Designing a Minibinder for RidA

A site made of both helix and loop poses a mixed chemical problem: a binder must cover nonpolar patches, satisfy the polar groups it buries, and accommodate nearby charges. The target here is the enamine deaminase RidA (YjgF/YER057c/UK114 family) from Kribbella, and the binder is a helical protein of 73 residues.

Target sequence: MSIIRTNPSELHPTPGYHHVTKVQAETLVYLAGQCPLQPSGELASGGLEGQTAQVISNILTALESAGARPEQVVRTVIYVASPDREDLSAVWTQLNASPLGPAFTTASTLLGVAQLGFPGQLVEIDVTAAL

Starting binder: SAIEEIEREFVEALRNLVKILENARRKGIRLSEEERAGIRNLAERLKEGNLTGPYAEEFDRLVAEVERLLAEQ

Backbone model:
């Protein structure tokens, strides 16, 4: 297995992620979009920060169940239901500063969206890993 | 300009790291090794930006501040 992350000099500098993640692996692990729901199905409290913490925990649980570590994440898509760019930056930093942090050196997309699927949902993250 | 916007993103990420580290200190929260490693890795990646434009002075100050706060953890 190999995972190679690069930033070509012809592309803009990036704040933490790499432009290119090249993978040679036997197994791909796709997580469903991870939502800020507790095991009970209840939305996590504490606004965007609290919901992001719950999504981090859920991703770690799902990765562990599949035998994957955060370093083996090869793609993320981060959706934030907010019109404010500062909220996107805060989520990005919170993710990087968590036990899931190594996942976000990979090819990553960060988007503001108008709505997410569950009532009151502010964040959702797609994760792909390679074994 | 596009360069100013890119530099603003680097500085904003550094400001957020400072907030996280200061909040943990103020609340007496000891960050885990994984959390500290994540902050260190992001700070190292941001430092590689080596900003020289309008945010360069703030960038340098924030890098130093993050490094100092991490050493206190």
């Amino acid at each position: 297995m190999s995972i190679i992350r690069t930033n070509p000099s012809e592309l803009h500098p990036t704040p933490g992620y790499h432009h290119v993640t090249k993978v040679q692996a036997e197994t791909l692990v796709y997580l469903a979009g991870q939502c800020p729901l507790q095991p009970s199905g209840e939305l996590a409290s504490g606004g965007l920060e609290g919901q992001t913490a719950q999504v981090i925990s859920n991703i770690l649980t799902a990765l562990e169940s599949a035998g994957a570590r955060p370093e083996q994440v090869v793609r993320t898509v981060i959706y934030v239901a907010s019109p404010d760019r500062e909220d996107l930056s805060a989520v990005w930093t919170q993710l990087n500063a968590s036990p899931l942090g190594p996942a976000f050196t990979t090819a990553s997309t960060l988007l503001g969206v108008a709505q997410l699927g569950f009532p009151g949902q502010l964040v959702e993250i797609d994760v792909t890993a390679a074994l | 300009s596009a360069i100013e916007e890119i530099e603003r993103e680097f500085v904003e990420a550094l400001r957020n790291l400072v907030k996280i580290l200061e909040n943990a200190r103020r609340k007496g929260i000891r960050l885990s090794e994984e959390e500290r490693a994540g902050i260190r890795n992001l700070a190292e990646r941001l430092k590689e930006g080596n900003l020289t434009g309008p945010y360069a002075e703030e960038f340098d100050r924030l890098v130093a501040e993050v490094e100092r706060l991490l050493a206190e953890q």

Every structure and binding effect described here is a computed prediction, not a measurement.

At the start, binder helix 1 sets F10 against the target loop P13–P15, pairs E9 with target R85, and brings N16, L17 and I20 to the target helix carrying S89 and T93. On binder helix 2, R45 and L46 meet the same loop region, while E34, E35, I39 and L42 lie along target N96–P99. Each mutant is made from, and compared with, the best design so far, called the current lead.

1. The first mutant changes E to H at position 34, E to W at 35, I to P at 39 and R to A at 45. It is predicted to weaken binding greatly. No reliable complex emerges, so only the old contacts guide us. Alanine cannot make the hydrogen bonds from R45 to target T14 and the Y17 backbone, and proline may distort helix 2 where it meets target A97.

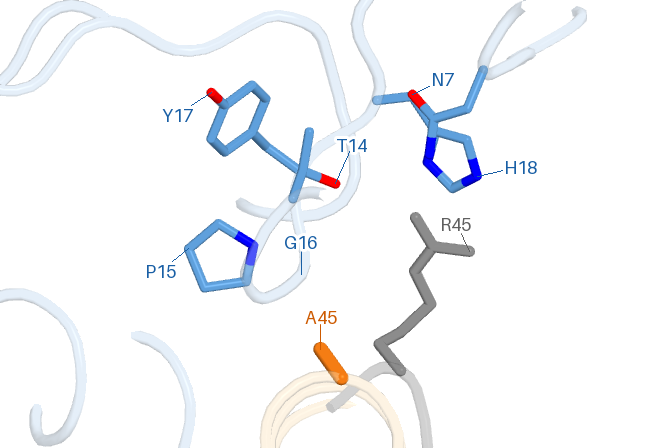
Binder R to A at position 45 beside target T14–H18, with the old side chain gray, the new one orange and target residues blue. Throughout, dashed lines are the polar contacts of just the one model drawn; some don't hold up in repeat predictions, and the text doesn't count them.

2. Helix 1 takes four substitutions: E to K at position 9, E to L at 12, L to Y at 17 and I to V at 20. The calculation strongly disfavors them and finds no dependable pose. Lysine puts a positive charge where E9 pairs with target R85, and the side chains at 17 and 20, both against target T93, change size. Their separate effects are unknown.

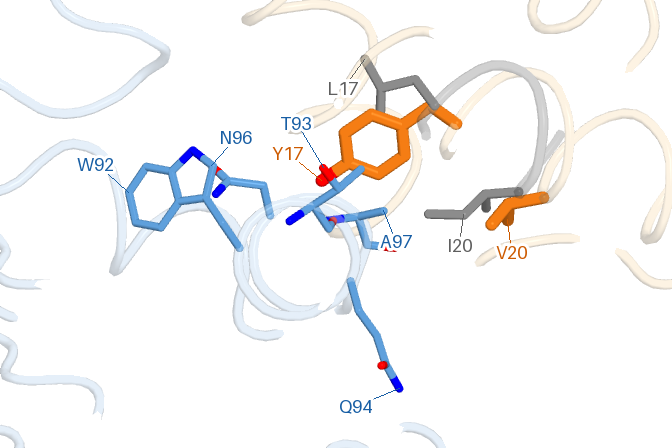
Binder L to Y at position 17 and I to V at 20, overlaid on the earlier pose near target W92, T93 and A97.

3. N to S at position 16 is expected to hurt. Asparagine hydrogen-bonds to target S89 and rests against T93, whereas the serine mutant cannot be placed with confidence. Serine is also polar, but probably too short to do both jobs.

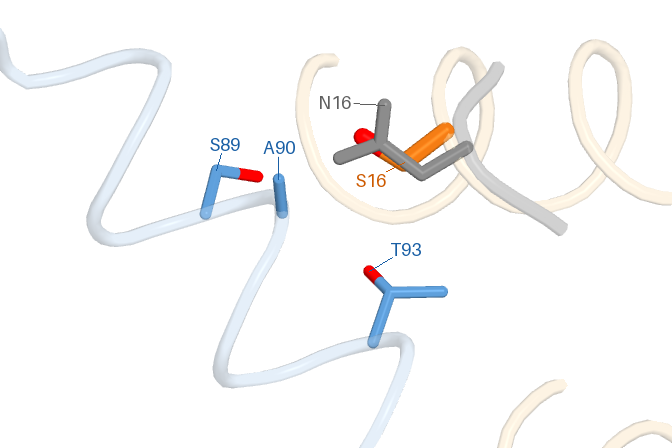
Binder N to S at position 16, with target S89, A90 and T93.

4. This mutant combines E to Q at position 9, E to A at 12, L to E at 17 and E to W at 35. It is far inferior by the score, and its placement is uncertain. Glutamate brings a charge to the contact L17 makes with target T93, and tryptophan adds bulk beside target A97–P99. Either could contribute, as could the charges removed at 9 and 12.

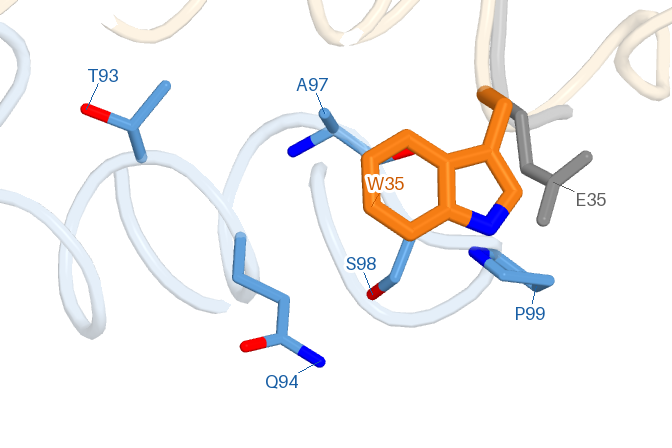
Binder E to W at position 35, overlaid on the earlier pose near target A97, S98 and P99.

5. I to D at position 20 is predicted to be very damaging. Isoleucine lies against target T93, and with aspartate no convincing complex forms. A carboxylate is costly to shield from water, and aspartate is a poor helix former, so both the interface and the fold may suffer.

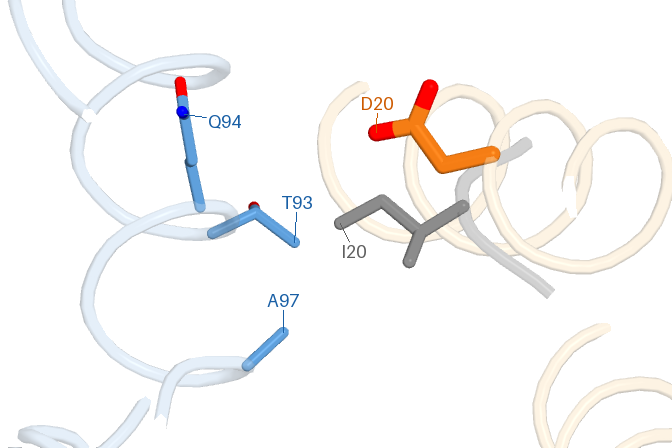
Binder I to D at position 20, overlaid on the earlier pose near target T93, Q94 and A97.

6. E to D at position 12 is expected to help. Glutamate presses against target S89 and E86, the latter a like charge; the shorter aspartate only grazes S89, which plausibly eases the repulsion. Elsewhere, binder I6 gains target H12 and N16 adds a hydrogen bond to the S89 backbone, while I20 leaves target T93 and E35 leaves A97 and S98. This mutant becomes the current lead.

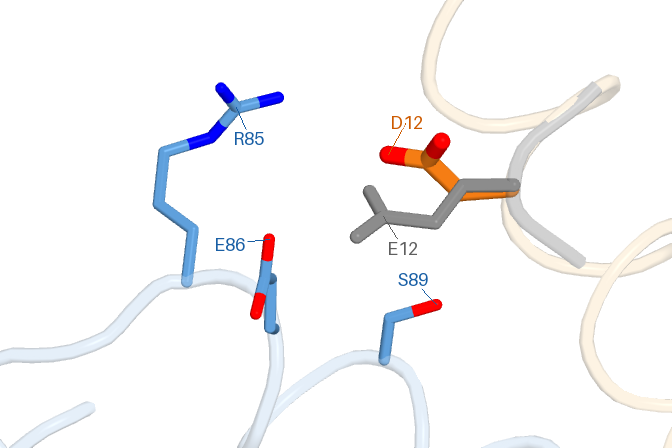
Binder E to D at position 12, with target R85, E86 and S89.

7. E to M at position 9 is predicted to be tolerated, with essentially no change. In the current lead, E9 only brushes target P15 and lacks its earlier salt bridge. Methionine settles against the proline ring, but the added contact brings no clear advantage, and E9 stays.

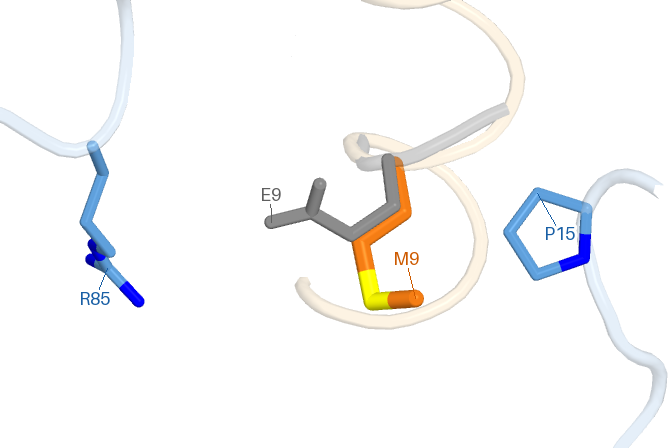
Binder E to M at position 9, with target P15 and R85.

8. Next come R to E at position 8, F to L at 10, D to L at 12 and L to A at 42. Together they are expected to hurt severely, and no trustworthy pose results. Removing the like charge of R8 near target R85 looks sensible, but the mutant also shrinks the side chains covering target P13–P15 and N96. Lost packing is a plausible, unisolated cause.

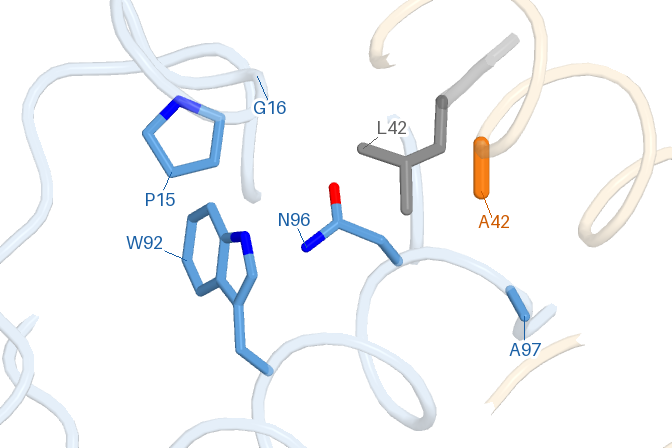
Binder L to A at position 42, with target P15, G16, W92, N96 and A97.

9. The substitutions are R to K at position 8, F to Y at 10, R to A at 45 and G to M at 49. The calculation disfavors the set. K8 gains a salt bridge to target E86, but D12 now sits near that same acid. Y10 keeps only P15 of the target's P13–P15 stretch, and M49 finds no lasting partner. A45 touches target P15 but gives up arginine's hydrogen bonds to N96 and the G16 backbone. These losses apparently outweigh the new ion pair.

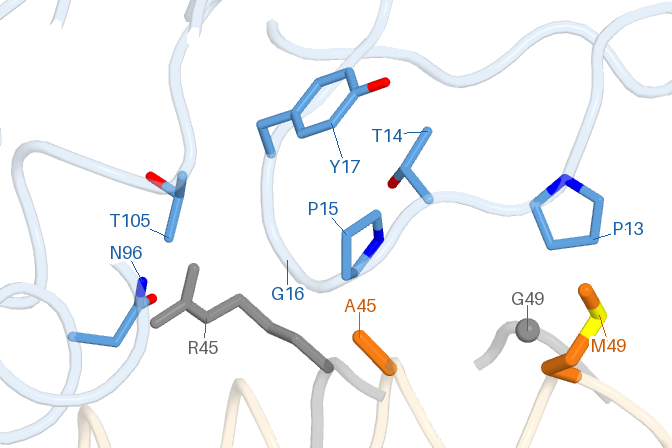
Binder R to A at position 45 and G to M at 49, with target P13–Y17, N96 and T105.

10. L to F at position 42 is predicted to strengthen binding greatly. Leucine rests on target N96, while phenylalanine spans both T93 and N96. The broad, rigid ring probably fills the space against this helix more completely, although binder I39 loses its packing on target A97 and R45 its packing on G16. The mutant is the new current lead.

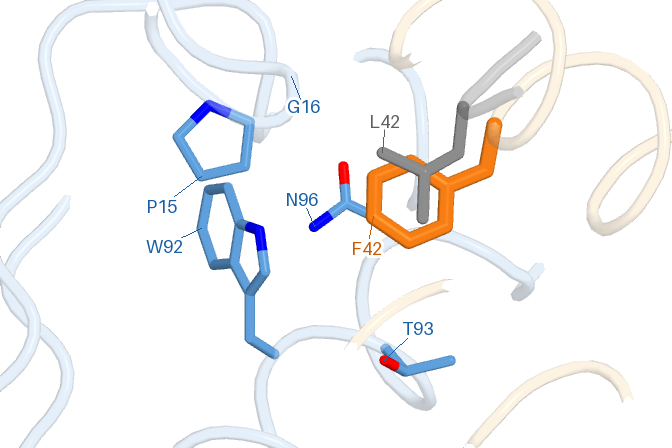
Binder L to F at position 42, with target P15, G16, W92, T93 and N96.

11. This mutant has I to A at position 6, F to L at 42, L to K at 46 and G to A at 49. It is predicted to be highly damaging and yields no credible complex. Reversing the previous gain probably explains part of this. In addition, alanine shortens the side chain that reaches target H12, and lysine brings a charge to the nonpolar contact with target P15.

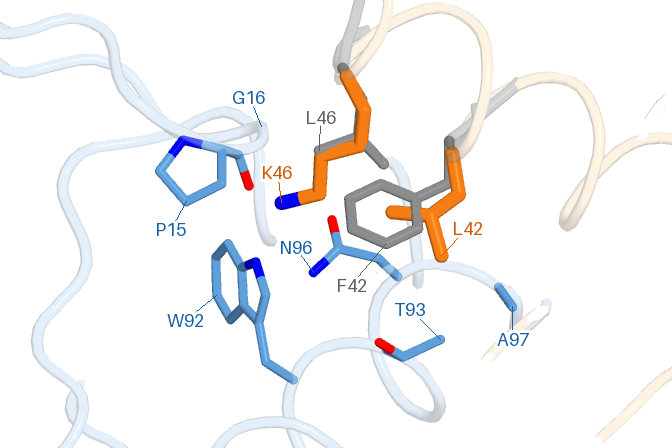
Binder F to L at position 42 and L to K at 46, overlaid on the earlier pose near target P15, G16, T93 and N96.

12. R to M at position 45 is inferior by the score. Arginine hydrogen-bonds to target N96 and the G16 backbone while lying against T105. Methionine packs against G16 and T105, and binder I39 regains target A97, but both hydrogen bonds disappear. The comparison suggests that arginine's polar tip matters as well as its length.

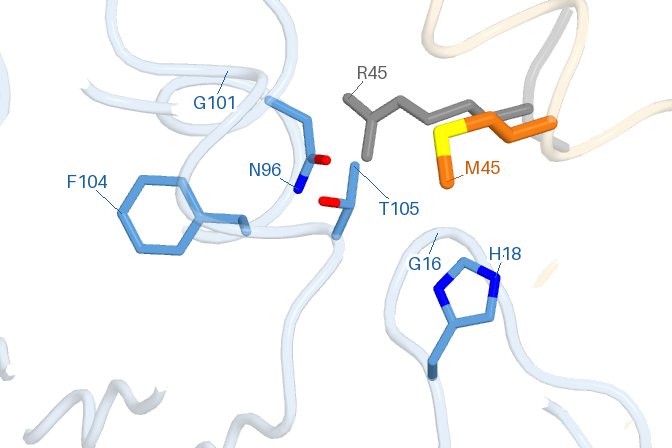
Binder R to M at position 45, with target G16, H18, N96 and T105.

13. Here the changes are A to P at position 13, N to K at 23, G to A at 38 and V to A at 63. The combination is predicted to be advantageous. K23 forms a salt bridge with target E49, where asparagine has no steady partner, and A38 turns glycine's slight contact with target A97 into real packing. Binder P13 only skims target S89, W92 and T93, and position 63 remains off the interface. Binder E9 recovers target R85 and I39 meets A97, while I6 loses H12. No single substitution can be credited, and all four pass into the current lead.

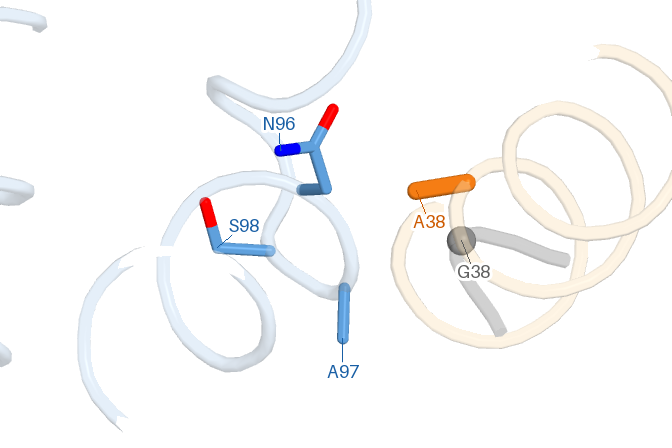
Binder G to A at position 38, with target N96, A97 and S98.

14. L to F at position 17 is predicted to weaken binding sharply. The ring keeps leucine's contact with target T93 and adds A97. However, binder N16 loses its hydrogen bonds to target S89, and K23 loses its salt bridge to E49. The extra bulk seems to shift helix 1 away from these polar partners.

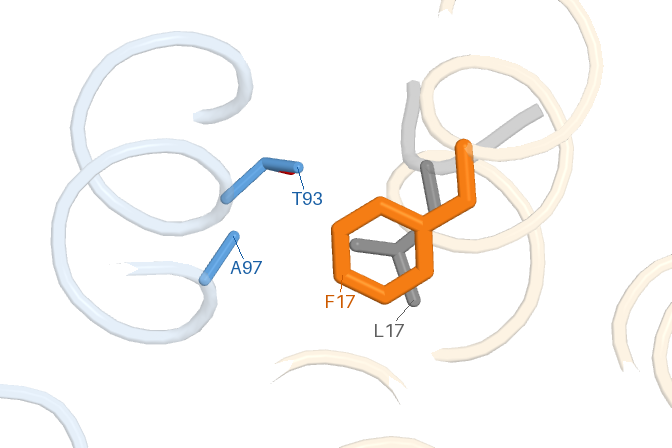
Binder L to F at position 17, with target T93 and A97.

15. F to M at position 42 is disfavored by the calculation. Phenylalanine now contacts target W92, T93 and N96, and methionine retains only the last two. Binder P13 moves against W92, but N16 loses a hydrogen bond to target T93. As with leucine, a nonaromatic side chain appears to fill this space less well.

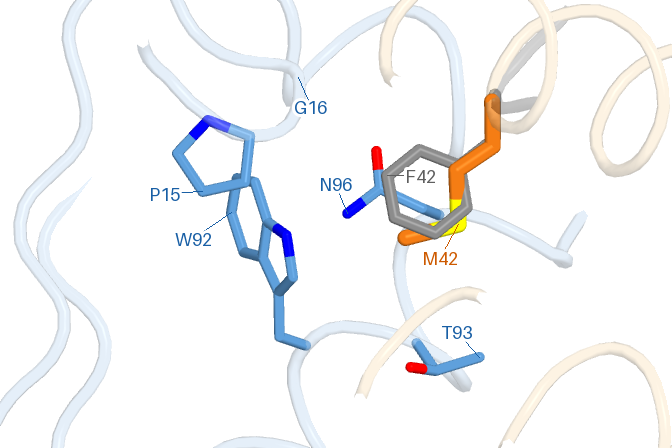
Binder F to M at position 42, with target P15, G16, W92, T93 and N96.

16. R to K at position 30 is predicted to leave binding about the same. This binder loop position makes no persistent target contact with either residue, and the charge is conserved. R30 is retained.

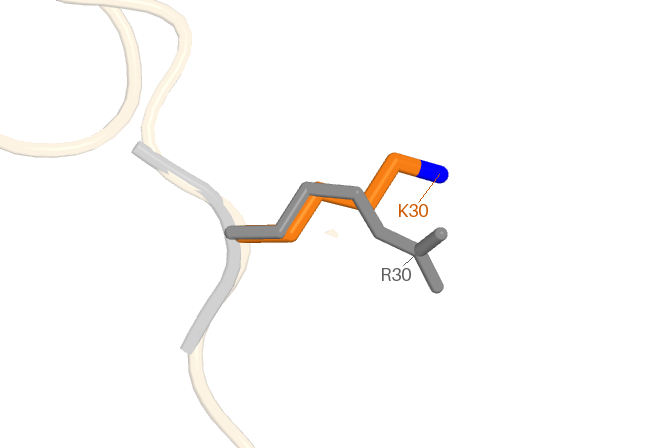
Binder R to K at position 30, with no target residue close enough to draw.

17. E to F at position 34 is expected to hurt. Both side chains lie against target P99, so the contacts do not explain the difference. The current lead keeps its glutamate.

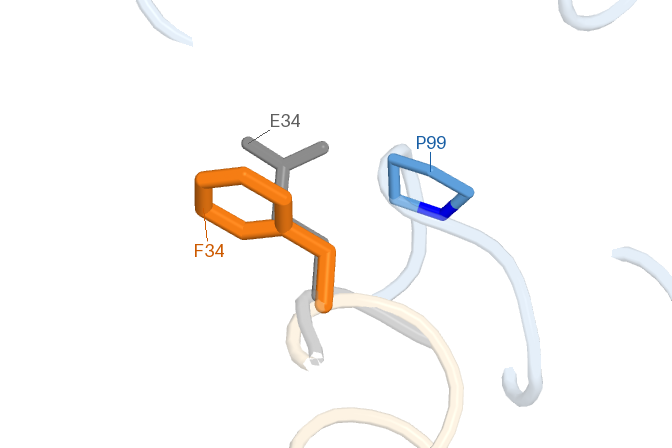
Binder E to F at position 34, with target P99.

The best design overall is mutant 13, which carries D12, P13, K23, A38, F42 and A63. It is far superior to the starting binder by the score, and its interface is modelled with confidence.

Final binder: SAIEEIEREFVDPLRNLVKILEKARRKGIRLSEEERAAIRNFAERLKEGNLTGPYAEEFDRLAAEVERLLAEQ

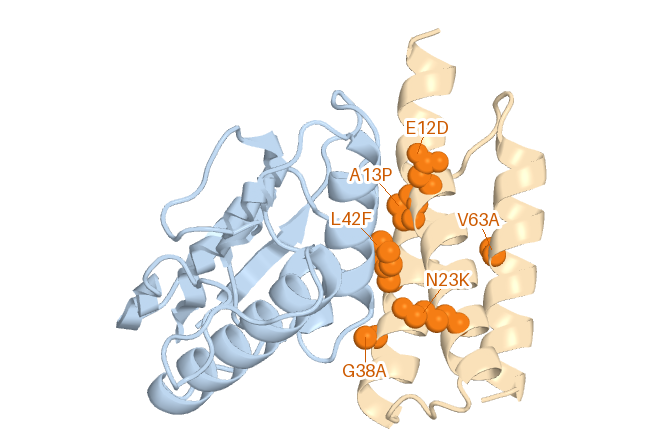
The whole final complex, with the target pale blue, the binder pale orange and side chains that differ from the start as orange spheres.

The predictions favor a binder that grips both the target's P13–G16 loop and its S89–A97 helix. The best-supported choices are an aromatic ring at binder position 42 against target W92, T93 and N96, arginine at 45 bonding to N96 and the G16 backbone, and asparagine at 16 bonding to S89 and T93. At 17, leucine is favored over the bulkier phenylalanine, and at 12, aspartate over the longer glutamate near target E86.

Other features of the model are less well isolated: nonpolar I6, F10 and L46 cover target P13–P15, A38 and I39 cover A97, and K23 pairs with target E49. E9 pairs with target R85, though methionine is tolerated there in an earlier lead. The predictions argue against aspartate at binder position 20, phenylalanine at 34, and any added packing that costs the hydrogen bonds at 16 or 45.